Antibody mutations at the surface of YfaE

The target was YfaE, a class I ribonucleotide reductase maintenance protein from an unclassified Pseudoalteromonas, and the sequence may represent one domain of it. The site combined short strands with neighbouring loops. All structures and outcomes here were computed, so each statement about binding is a prediction without experimental support.

Target sequence: MINIITSSKQHHSVKSKGTILESLEQGSVIHKSQCRAGICGYCKCKLKSGSVAYVTEPLGFMSSGEILPCISIANGNIEIES

Starting antibody Fv: VH: QVQLQQSRAELARPGASVKMSCKASGYGATKYALQWVKQRPGQALEWIGYIIPLVGYSKNNQKFKDKATLTADKSSSTAYMQLSSLTSDDSAVYYCARQHKLNYYWGQGTTLTVSS VL: DIVLTQSPAILSVTPGDSVSLSCRASQSISNYLHWYQQRSHESPRLLITYATKLISGIPSRFSGNGSGTDFTLNINSVETEDFGMYFCQQVFTHSWTFGGGTKLEIK

The predicted pose of the binder on its target:
Amino acid sequence: MINIITSSKQHHSVKSKGTILESLEQGSVIHKSQCRAGICGYCKCKLKSGSVAYVTEPLGFMSSGEILPCISIANGNIEIES
Amino acid sequence: QVQLQQSRAELARPGASVKMSCKASGYGATKYALQWVKQRPGQALEWIGYIIPLVGYSKNNQKFKDKATLTADKSSSTAYMQLSSLTSDDSAVYYCARQHKLNYYWGQGTTLTVSS
Amino acid sequence: DIVLTQSPAILSVTPGDSVSLSCRASQSISNYLHWYQQRSHESPRLLITYATKLISGIPSRFSGNGSGTDFTLNINSVETEDFGMYFCQQVFTHSWTFGGGTKLEIK
């Protein structure tokens, strides 16, 4: 399960299926995306709890605690801020 | 540096199955995808799929969906590929590969020979 | 599915010649293209990443250019060690595609 906290403090949950971005889309949670390949960084968001794995190594700069949903897979239950 | 150690060459009969391995060394070896690639003699490289050992997530080329099964042991950072229902078309060199920073590191390959 | 078409299939040259190898993608892949060298009986070796970035340890006579659908690998003043196969690879998707290759051989 991927738990999402919006900037307005609303909570959503989606099933983990594929990448985090794909899981959000399948759960009808809108999330920003552009390259979908881990290069542009537009999809980045904060990982509040849990951990992720990556299909490919992120190449762009990210702050501590950030992830790229377009190339990451949830490791069990996670919480992200969108 | 990242190093990928692949299992020894295999000789098999048609209809059998084989399971080959690729062990990754280095920190973070389970967090990133380990790729599998086929190359028949004198031919181009074919992508088979990948597995991410930490989470067990895999994705296969549709062509190999019923041919190749990808598994991993995260405690040993080892990926496995099982090829089933072998035919002579499966005779090839099989490579594993993994990204580290901007580079891709390749194993030495495992040669599979399928003969009567 | 993204198809990569390499040309020419075979390129025969004399050491010291400069050559260009072509790779064309069936759709735009931005700069998400890699170039590999493969000598006989060896694993592939990455030369160029993301169309233009030379990998550390690769001689400067290799260079890459292009974006979108048309990509070129250049070898200035071919040396005898450069003969072998060259492949392009797209990484625009998480499902890799390789080109058919160009064989660089001695004339």

Numbering runs sequentially along each chain rather than following an antibody scheme. Initially, the heavy chain lay along target Ala53 to Leu59 and reached Ile73, while the light chain met target Ala37, Ile39 and Cys70. The starting antibody served as the running best until a design surpassed it.

Design 1 made light-chain p.Tyr50Phe in CDR-L2, where tyrosine rested against target Ile39 and Leu59. The calculation showed no preference, and the running best stayed. Phenylalanine kept both contacts, suggesting that these nonpolar partners had no use for the hydroxyl.

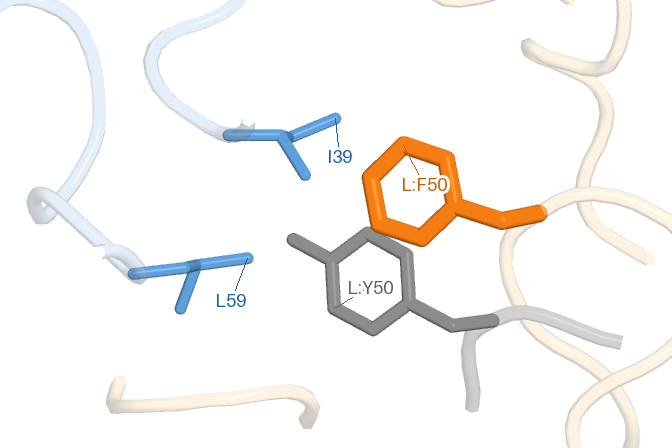
Light-chain p.Tyr50Phe beside target Ile39 and Leu59, with the old side chain gray, the new one orange and target residues blue. Only one of the repeated predictions is pictured each time, with dashes for its possible hydrogen bonds; a bond that most other predictions lack is treated as absent in the text.

Design 2 combined heavy-chain p.Tyr27Phe, p.Gln99Arg and p.His100Arg with light-chain p.Tyr32His. Tyr27 had no steady target contact. In CDR-H3, Gln99 hydrogen-bonded to target Thr56 and the Glu57 backbone, and His100 grazed Glu57. Light-chain Tyr32 lay against target Ala37 and Ile39.

This was a better predicted binder and became the running best. Arg99 kept the hydrogen bonds and reached target Leu59, while Arg100 formed a salt bridge with Glu57. Phe27 and light-chain His32 made only faint contacts. Pairing a positive side chain with the glutamate plausibly helped, although no single mutation could be credited.

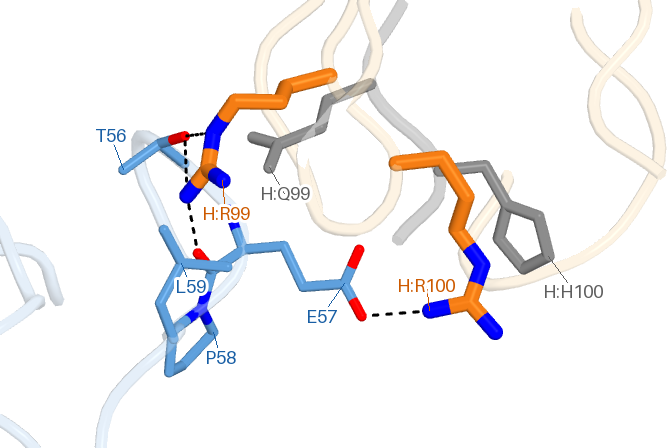
Heavy-chain p.Gln99Arg and p.His100Arg with target Thr56, Glu57, Pro58 and Leu59.

Design 3 introduced heavy-chain p.Lys101His, at a CDR-H3 residue whose backbone hydrogen-bonded to target Glu57. Predicted binding was essentially unchanged, and lysine was kept. Histidine made the same bond, as might be expected of a main-chain interaction.

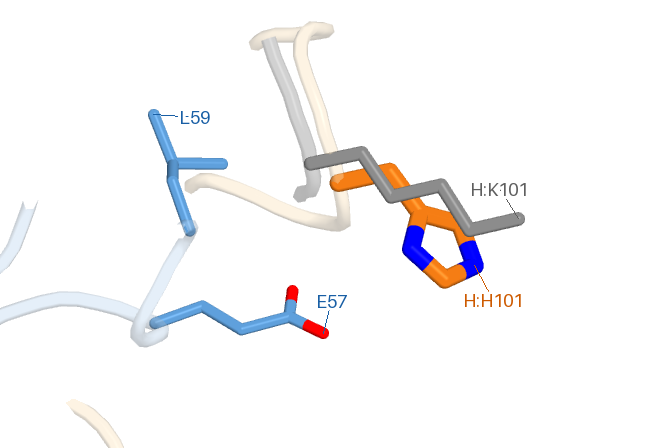
Heavy-chain p.Lys101His near target Glu57 and Leu59.

Design 4 was the reversion heavy-chain p.Phe27Tyr in CDR-H1, where phenylalanine only brushed target Glu57. It was level by the score and was set aside. Tyrosine sat just as loosely, so this position probably contributed little to the gain in design 2.

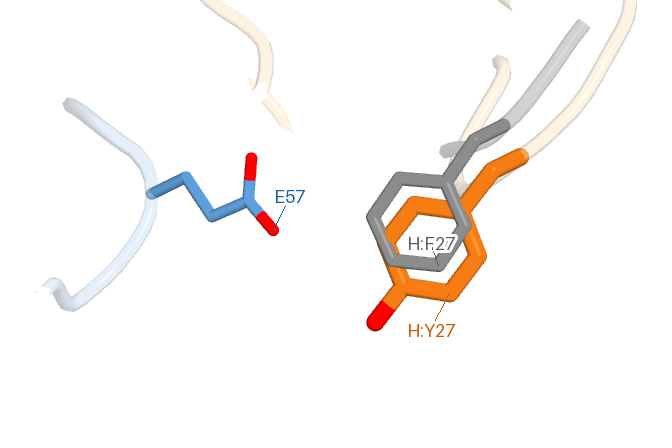
Heavy-chain p.Phe27Tyr near target Glu57.

Design 5 reversed a charge with heavy-chain p.Lys101Glu, again at the residue bonded through its backbone to target Glu57. Affinity was expected to stay about the same, and the running best stood. The bond survived even with an acidic side chain, suggesting that charge here mattered little in this pose.

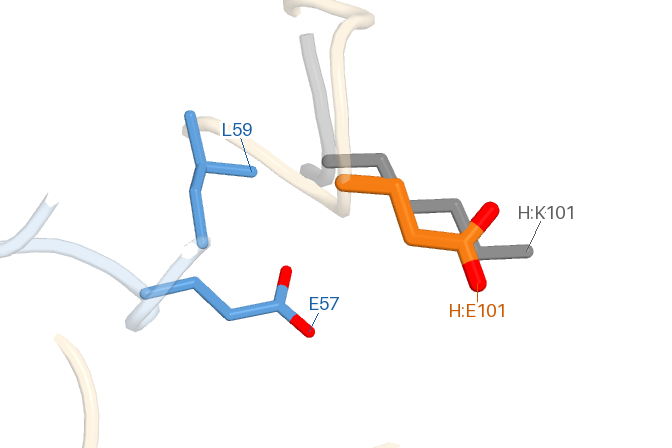
Heavy-chain p.Lys101Glu near target Glu57 and Leu59.

Design 6 tested heavy-chain p.Ile52Leu in CDR-H2, where isoleucine sat against target Val55. The result was a predicted loss, and it was discarded. Leucine touched target Ala53, Tyr54, Val55 and Ile73, while heavy-chain Tyr32 lost contact with target Thr56. Wider contact was therefore no guarantee of improvement, and leucine's different branching may have fitted less well.

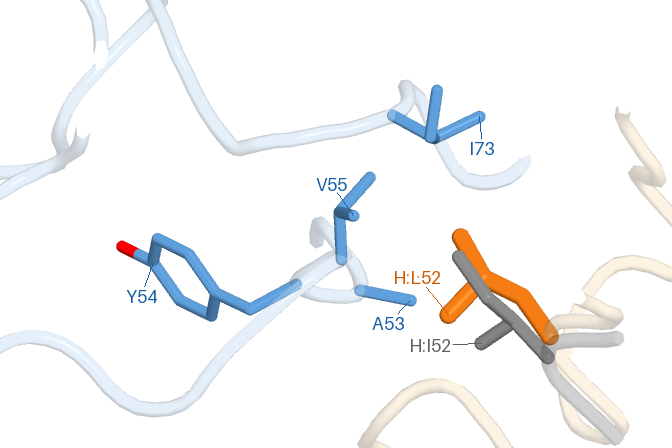
Heavy-chain p.Ile52Leu among target Ala53, Tyr54, Val55 and Ile73.

Design 7 applied p.Tyr50Phe to the heavy chain, whose CDR-H2 tyrosine also leaned on target Val55. The calculation neither favored nor disfavored it, so tyrosine remained. Phenylalanine preserved the contact, implying that the ring did the work against this nonpolar residue.

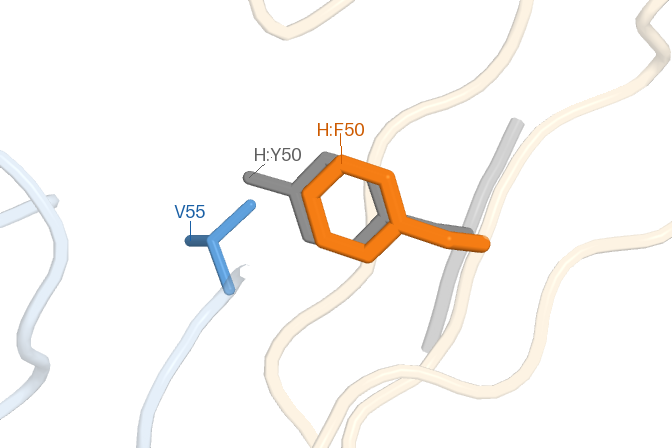
Heavy-chain p.Tyr50Phe beside target Val55.

Design 8 grouped heavy-chain p.Lys31Glu, p.Ile52Val and p.Arg100Tyr. Lys31 shared a backbone hydrogen bond with target Tyr54, Ile52 contacted target Val55, and Arg100 paired with Glu57.

It was a much poorer predicted binder and went no further. Glu31 retained the backbone bond, but the smaller Val52 only skimmed the target and Tyr100 could not replace the salt bridge. Heavy-chain Arg99 also lost its hydrogen bonds and its contact with target Leu59. Loosening of both CDR-H2 and CDR-H3 was a likely cause, though the mutations' shares were not separable.

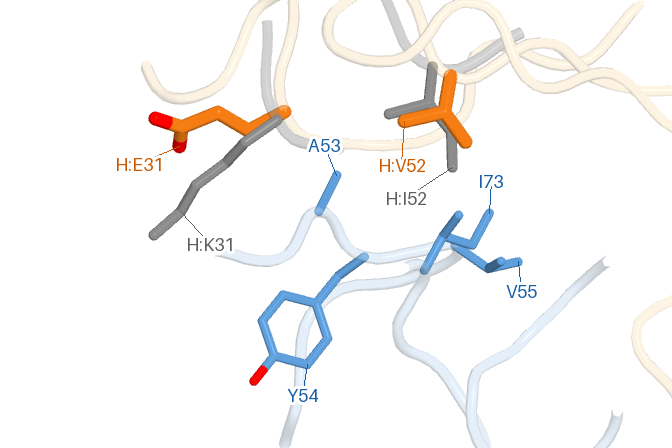
Heavy-chain p.Ile52Val and p.Lys31Glu with target Ala53, Tyr54, Val55 and Ile73.

Design 9 joined heavy-chain p.Phe27Tyr and p.Arg99His to light-chain p.Tyr50Gln. Phe27 grazed target Glu57, Arg99 bonded to Thr56 and the Glu57 backbone and touched Leu59, and light-chain Tyr50 covered Ile39 and Leu59.

There was no clear predicted gain or loss, and nothing was carried forward. His99 reproduced the hydrogen bonds, suggesting that arginine was not essential. Tyr27 stayed peripheral and light-chain Gln50 made only slight contact, while new contacts from light-chain His32 and His94 may have compensated.

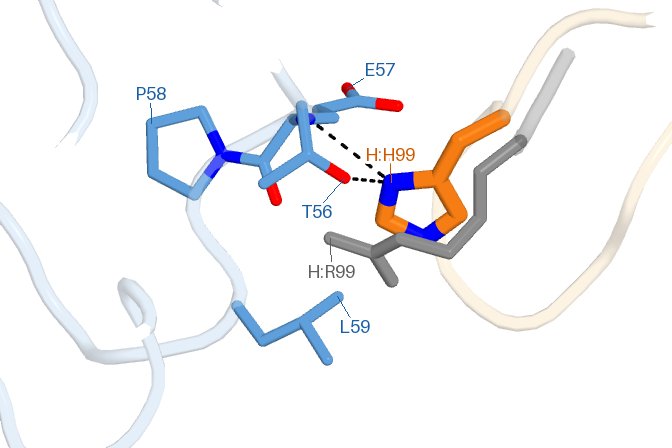
Heavy-chain p.Arg99His with target Thr56, Glu57, Pro58 and Leu59.

Design 10 combined heavy-chain p.Lys101Arg with light-chain p.Tyr50Phe and p.Thr93Asp. Lys101 bonded through its backbone to target Glu57, Tyr50 met Ile39 and Leu59, and Thr93 in CDR-L3 had no persistent partner.

The calculation favored this combination, which became the running best. Arg101 and Phe50 kept their predecessors' contacts, while Asp93 came close to the likewise negative target Glu22. These contacts did not explain the gain.

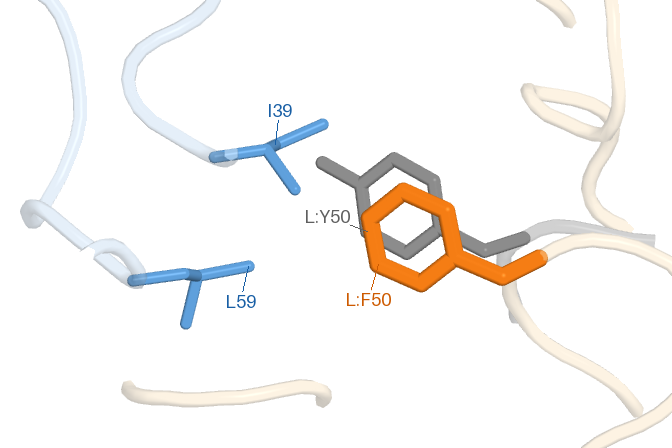
Light-chain p.Tyr50Phe beside target Ile39 and Leu59.

Design 11 made heavy-chain p.Leu54Phe in CDR-H2, where leucine lightly touched target Ala53 and Asn75. This mutation was expected to enhance affinity and entered the running best. Phe54 itself had no steady contact, but the pose shifted. Heavy-chain Lys31 and Ala33 gave up their backbone bonds to target Tyr54, and Ala33 bonded to target Val55 instead. Heavy-chain Tyr32 also reached that valine, and heavy-chain Lys59 formed a salt bridge with target Glu22. The benefit was therefore probably indirect.

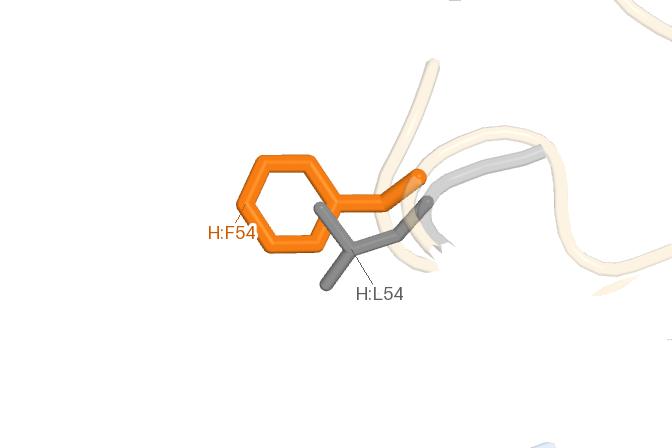
Heavy-chain p.Leu54Phe, with the old binder laid onto the new pose and no target residue close enough to be drawn.

Design 12 tried heavy-chain p.Lys31Arg in CDR-H1, where lysine now only brushed target Tyr54. It was inferior by the score and was dropped. Arginine was equally marginal, but elsewhere the heavy chain lost the contacts of Phe27 with target Glu57, Tyr32 with target Val55, and Lys59 with target Glu22. The bulkier tip may have disturbed the pose despite conserving the charge.

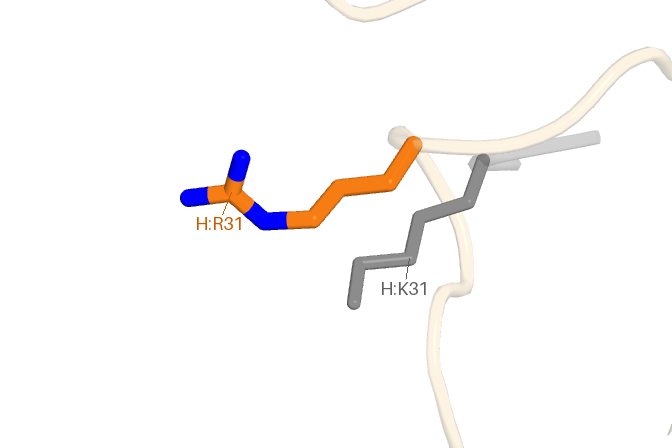
Heavy-chain p.Lys31Arg, with no target residue close enough to be drawn.

Design 13 carried heavy-chain p.Tyr50Asn and p.Arg101Ile with light-chain p.His32Ser and p.His94Leu. Tyr50 rested on target Val55 and Arg101 bonded through its backbone to Glu57. His32 lay against target Cys35 and Arg36, while His94 contacted Val55 and Ile71 and hydrogen-bonded to the Cys70 backbone.

A large predicted loss followed, leaving the running best intact. Ile101 kept the backbone bond, but Asn50 and Ser32 scarcely reached the target. Leu94 preserved the nonpolar contacts, yet its side chain could not bond to Cys70. Removing aromatic surface and a polar anchor together probably accounted for the decline.

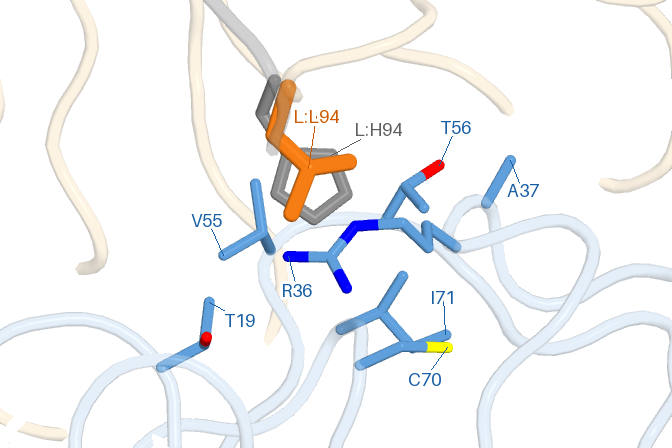
Light-chain p.His94Leu with target Thr19, Arg36, Ala37, Val55, Thr56, Cys70 and Ile71.

Design 14 introduced heavy-chain p.Arg99Asp. Arginine now hydrogen-bonded to target Thr56 and the backbones of Ala37 and Glu57. The two designs were comparable by the score, so arginine stayed. Aspartate still touched Thr56 and bonded to the Glu57 backbone, despite the nearby like charge. Heavy-chain Lys59 lost its salt bridge and Tyr32 its contact with target Val55, so those losses alone were unlikely to explain design 12. A new bond from light-chain His32 to the target Cys35 backbone may have offset them.

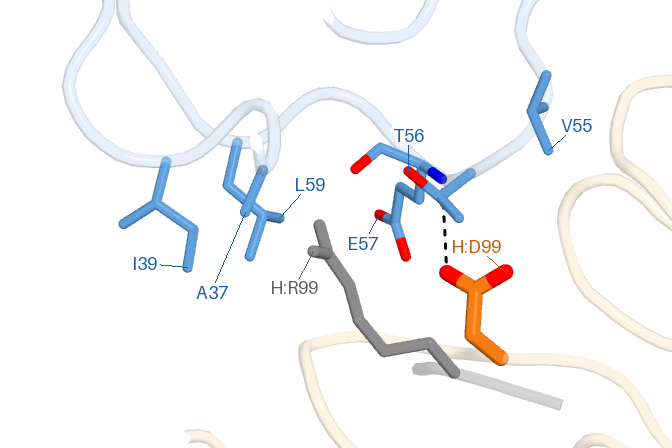
Heavy-chain p.Arg99Asp with target Ala37, Ile39, Val55, Thr56, Glu57 and Leu59.

Design 15 brought together heavy-chain p.Tyr50His and p.Ile52Leu with light-chain p.Phe50Met. Both heavy-chain residues had contacted target Val55, and Phe50 had met Cys35 and Ile39.

The calculation strongly disfavored this design, and it was not retained. Leu52 still reached target Val55, but His50 hardly did and heavy-chain Tyr32 lost hold of it. Met50 kept only Ile39. Leucine had already been unfavorable alone, and thinner aromatic cover over the valine may have added to the cost.

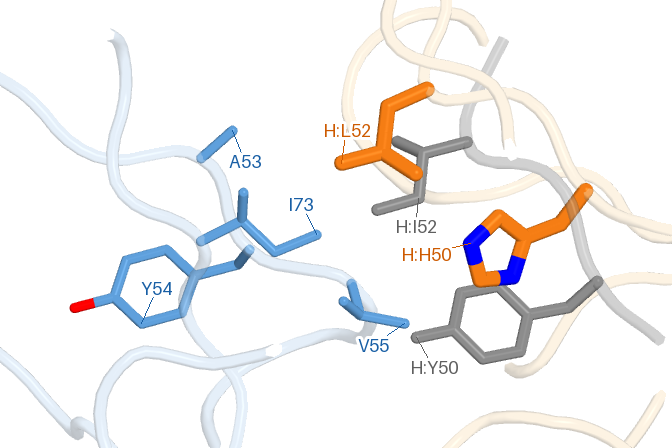
Heavy-chain p.Ile52Leu and p.Tyr50His with target Ala53, Tyr54, Val55 and Ile73.

Design 16 made heavy-chain p.Ile52Gln, replacing the nonpolar side chain that lay against target Val55. This was a predicted gain and became the running best. Glutamine hydrogen-bonded to the target Tyr54 backbone and packed against Ile73. Nearby, heavy-chain Phe54 reached target Ala53, and heavy-chain Val55 met target Ile73 and Asn75. The amide probably satisfied an available backbone group, which the side chains of isoleucine, leucine and valine could not do.

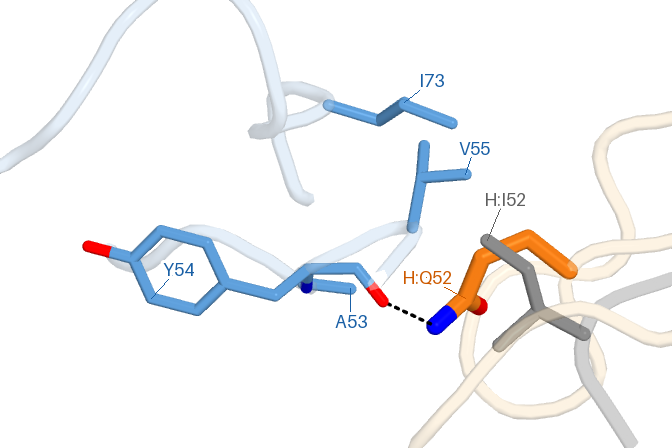
Heavy-chain p.Ile52Gln among target Ala53, Tyr54, Val55 and Ile73.

Design 16 was the best overall, a far better predicted binder than the start, with a confidently modelled interface. It carried heavy-chain p.Tyr27Phe, p.Ile52Gln, p.Leu54Phe, p.Gln99Arg, p.His100Arg and p.Lys101Arg, plus light-chain p.Tyr32His, p.Tyr50Phe and p.Thr93Asp. In this model, heavy-chain Arg101 also formed a salt bridge with target Glu57, and light-chain Asp93 formed one with target Arg36 while remaining near Glu22 and Glu25.

Final antibody Fv: VH: QVQLQQSRAELARPGASVKMSCKASGFGATKYALQWVKQRPGQALEWIGYIQPFVGYSKNNQKFKDKATLTADKSSSTAYMQLSSLTSDDSAVYYCARRRRLNYYWGQGTTLTVSS VL: DIVLTQSPAILSVTPGDSVSLSCRASQSISNHLHWYQQRSHESPRLLITFATKLISGIPSRFSGNGSGTDFTLNINSVETEDFGMYFCQQVFDHSWTFGGGTKLEIK

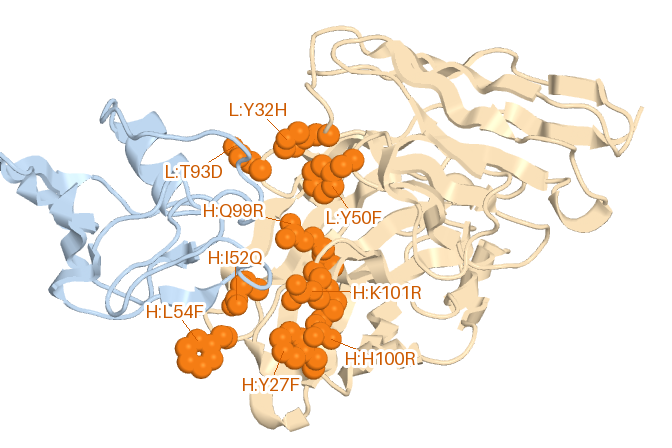
The final complex, with the target pale blue, the binder pale orange and side chains that differ from the start shown as orange spheres.

The predictions favored an interface centred on target Tyr54 to Glu57. On the heavy chain, that meant tyrosine or phenylalanine at position 50 against target Val55, glutamine at 52 to bond with the Tyr54 backbone, and phenylalanine at 54, probably for its effect on the pose. Arginine at heavy-chain 100 suited target Glu57, although it was never tested alone. Heavy-chain 99 accepted varied polar side chains, and 101 tolerated either charge when tested. On the light chain, the preferred model placed Phe50 against target Ile39 and His94 against the Cys70 backbone.

The calculation argued against leucine at heavy-chain 52 and arginine at heavy-chain 31. With less certainty, because these changes came in groups, it also argued against valine at heavy-chain 52, giving up heavy-chain Arg100 or light-chain His94, and placing smaller polar residues at heavy-chain 50, where target Val55 appeared to need a large aromatic ring.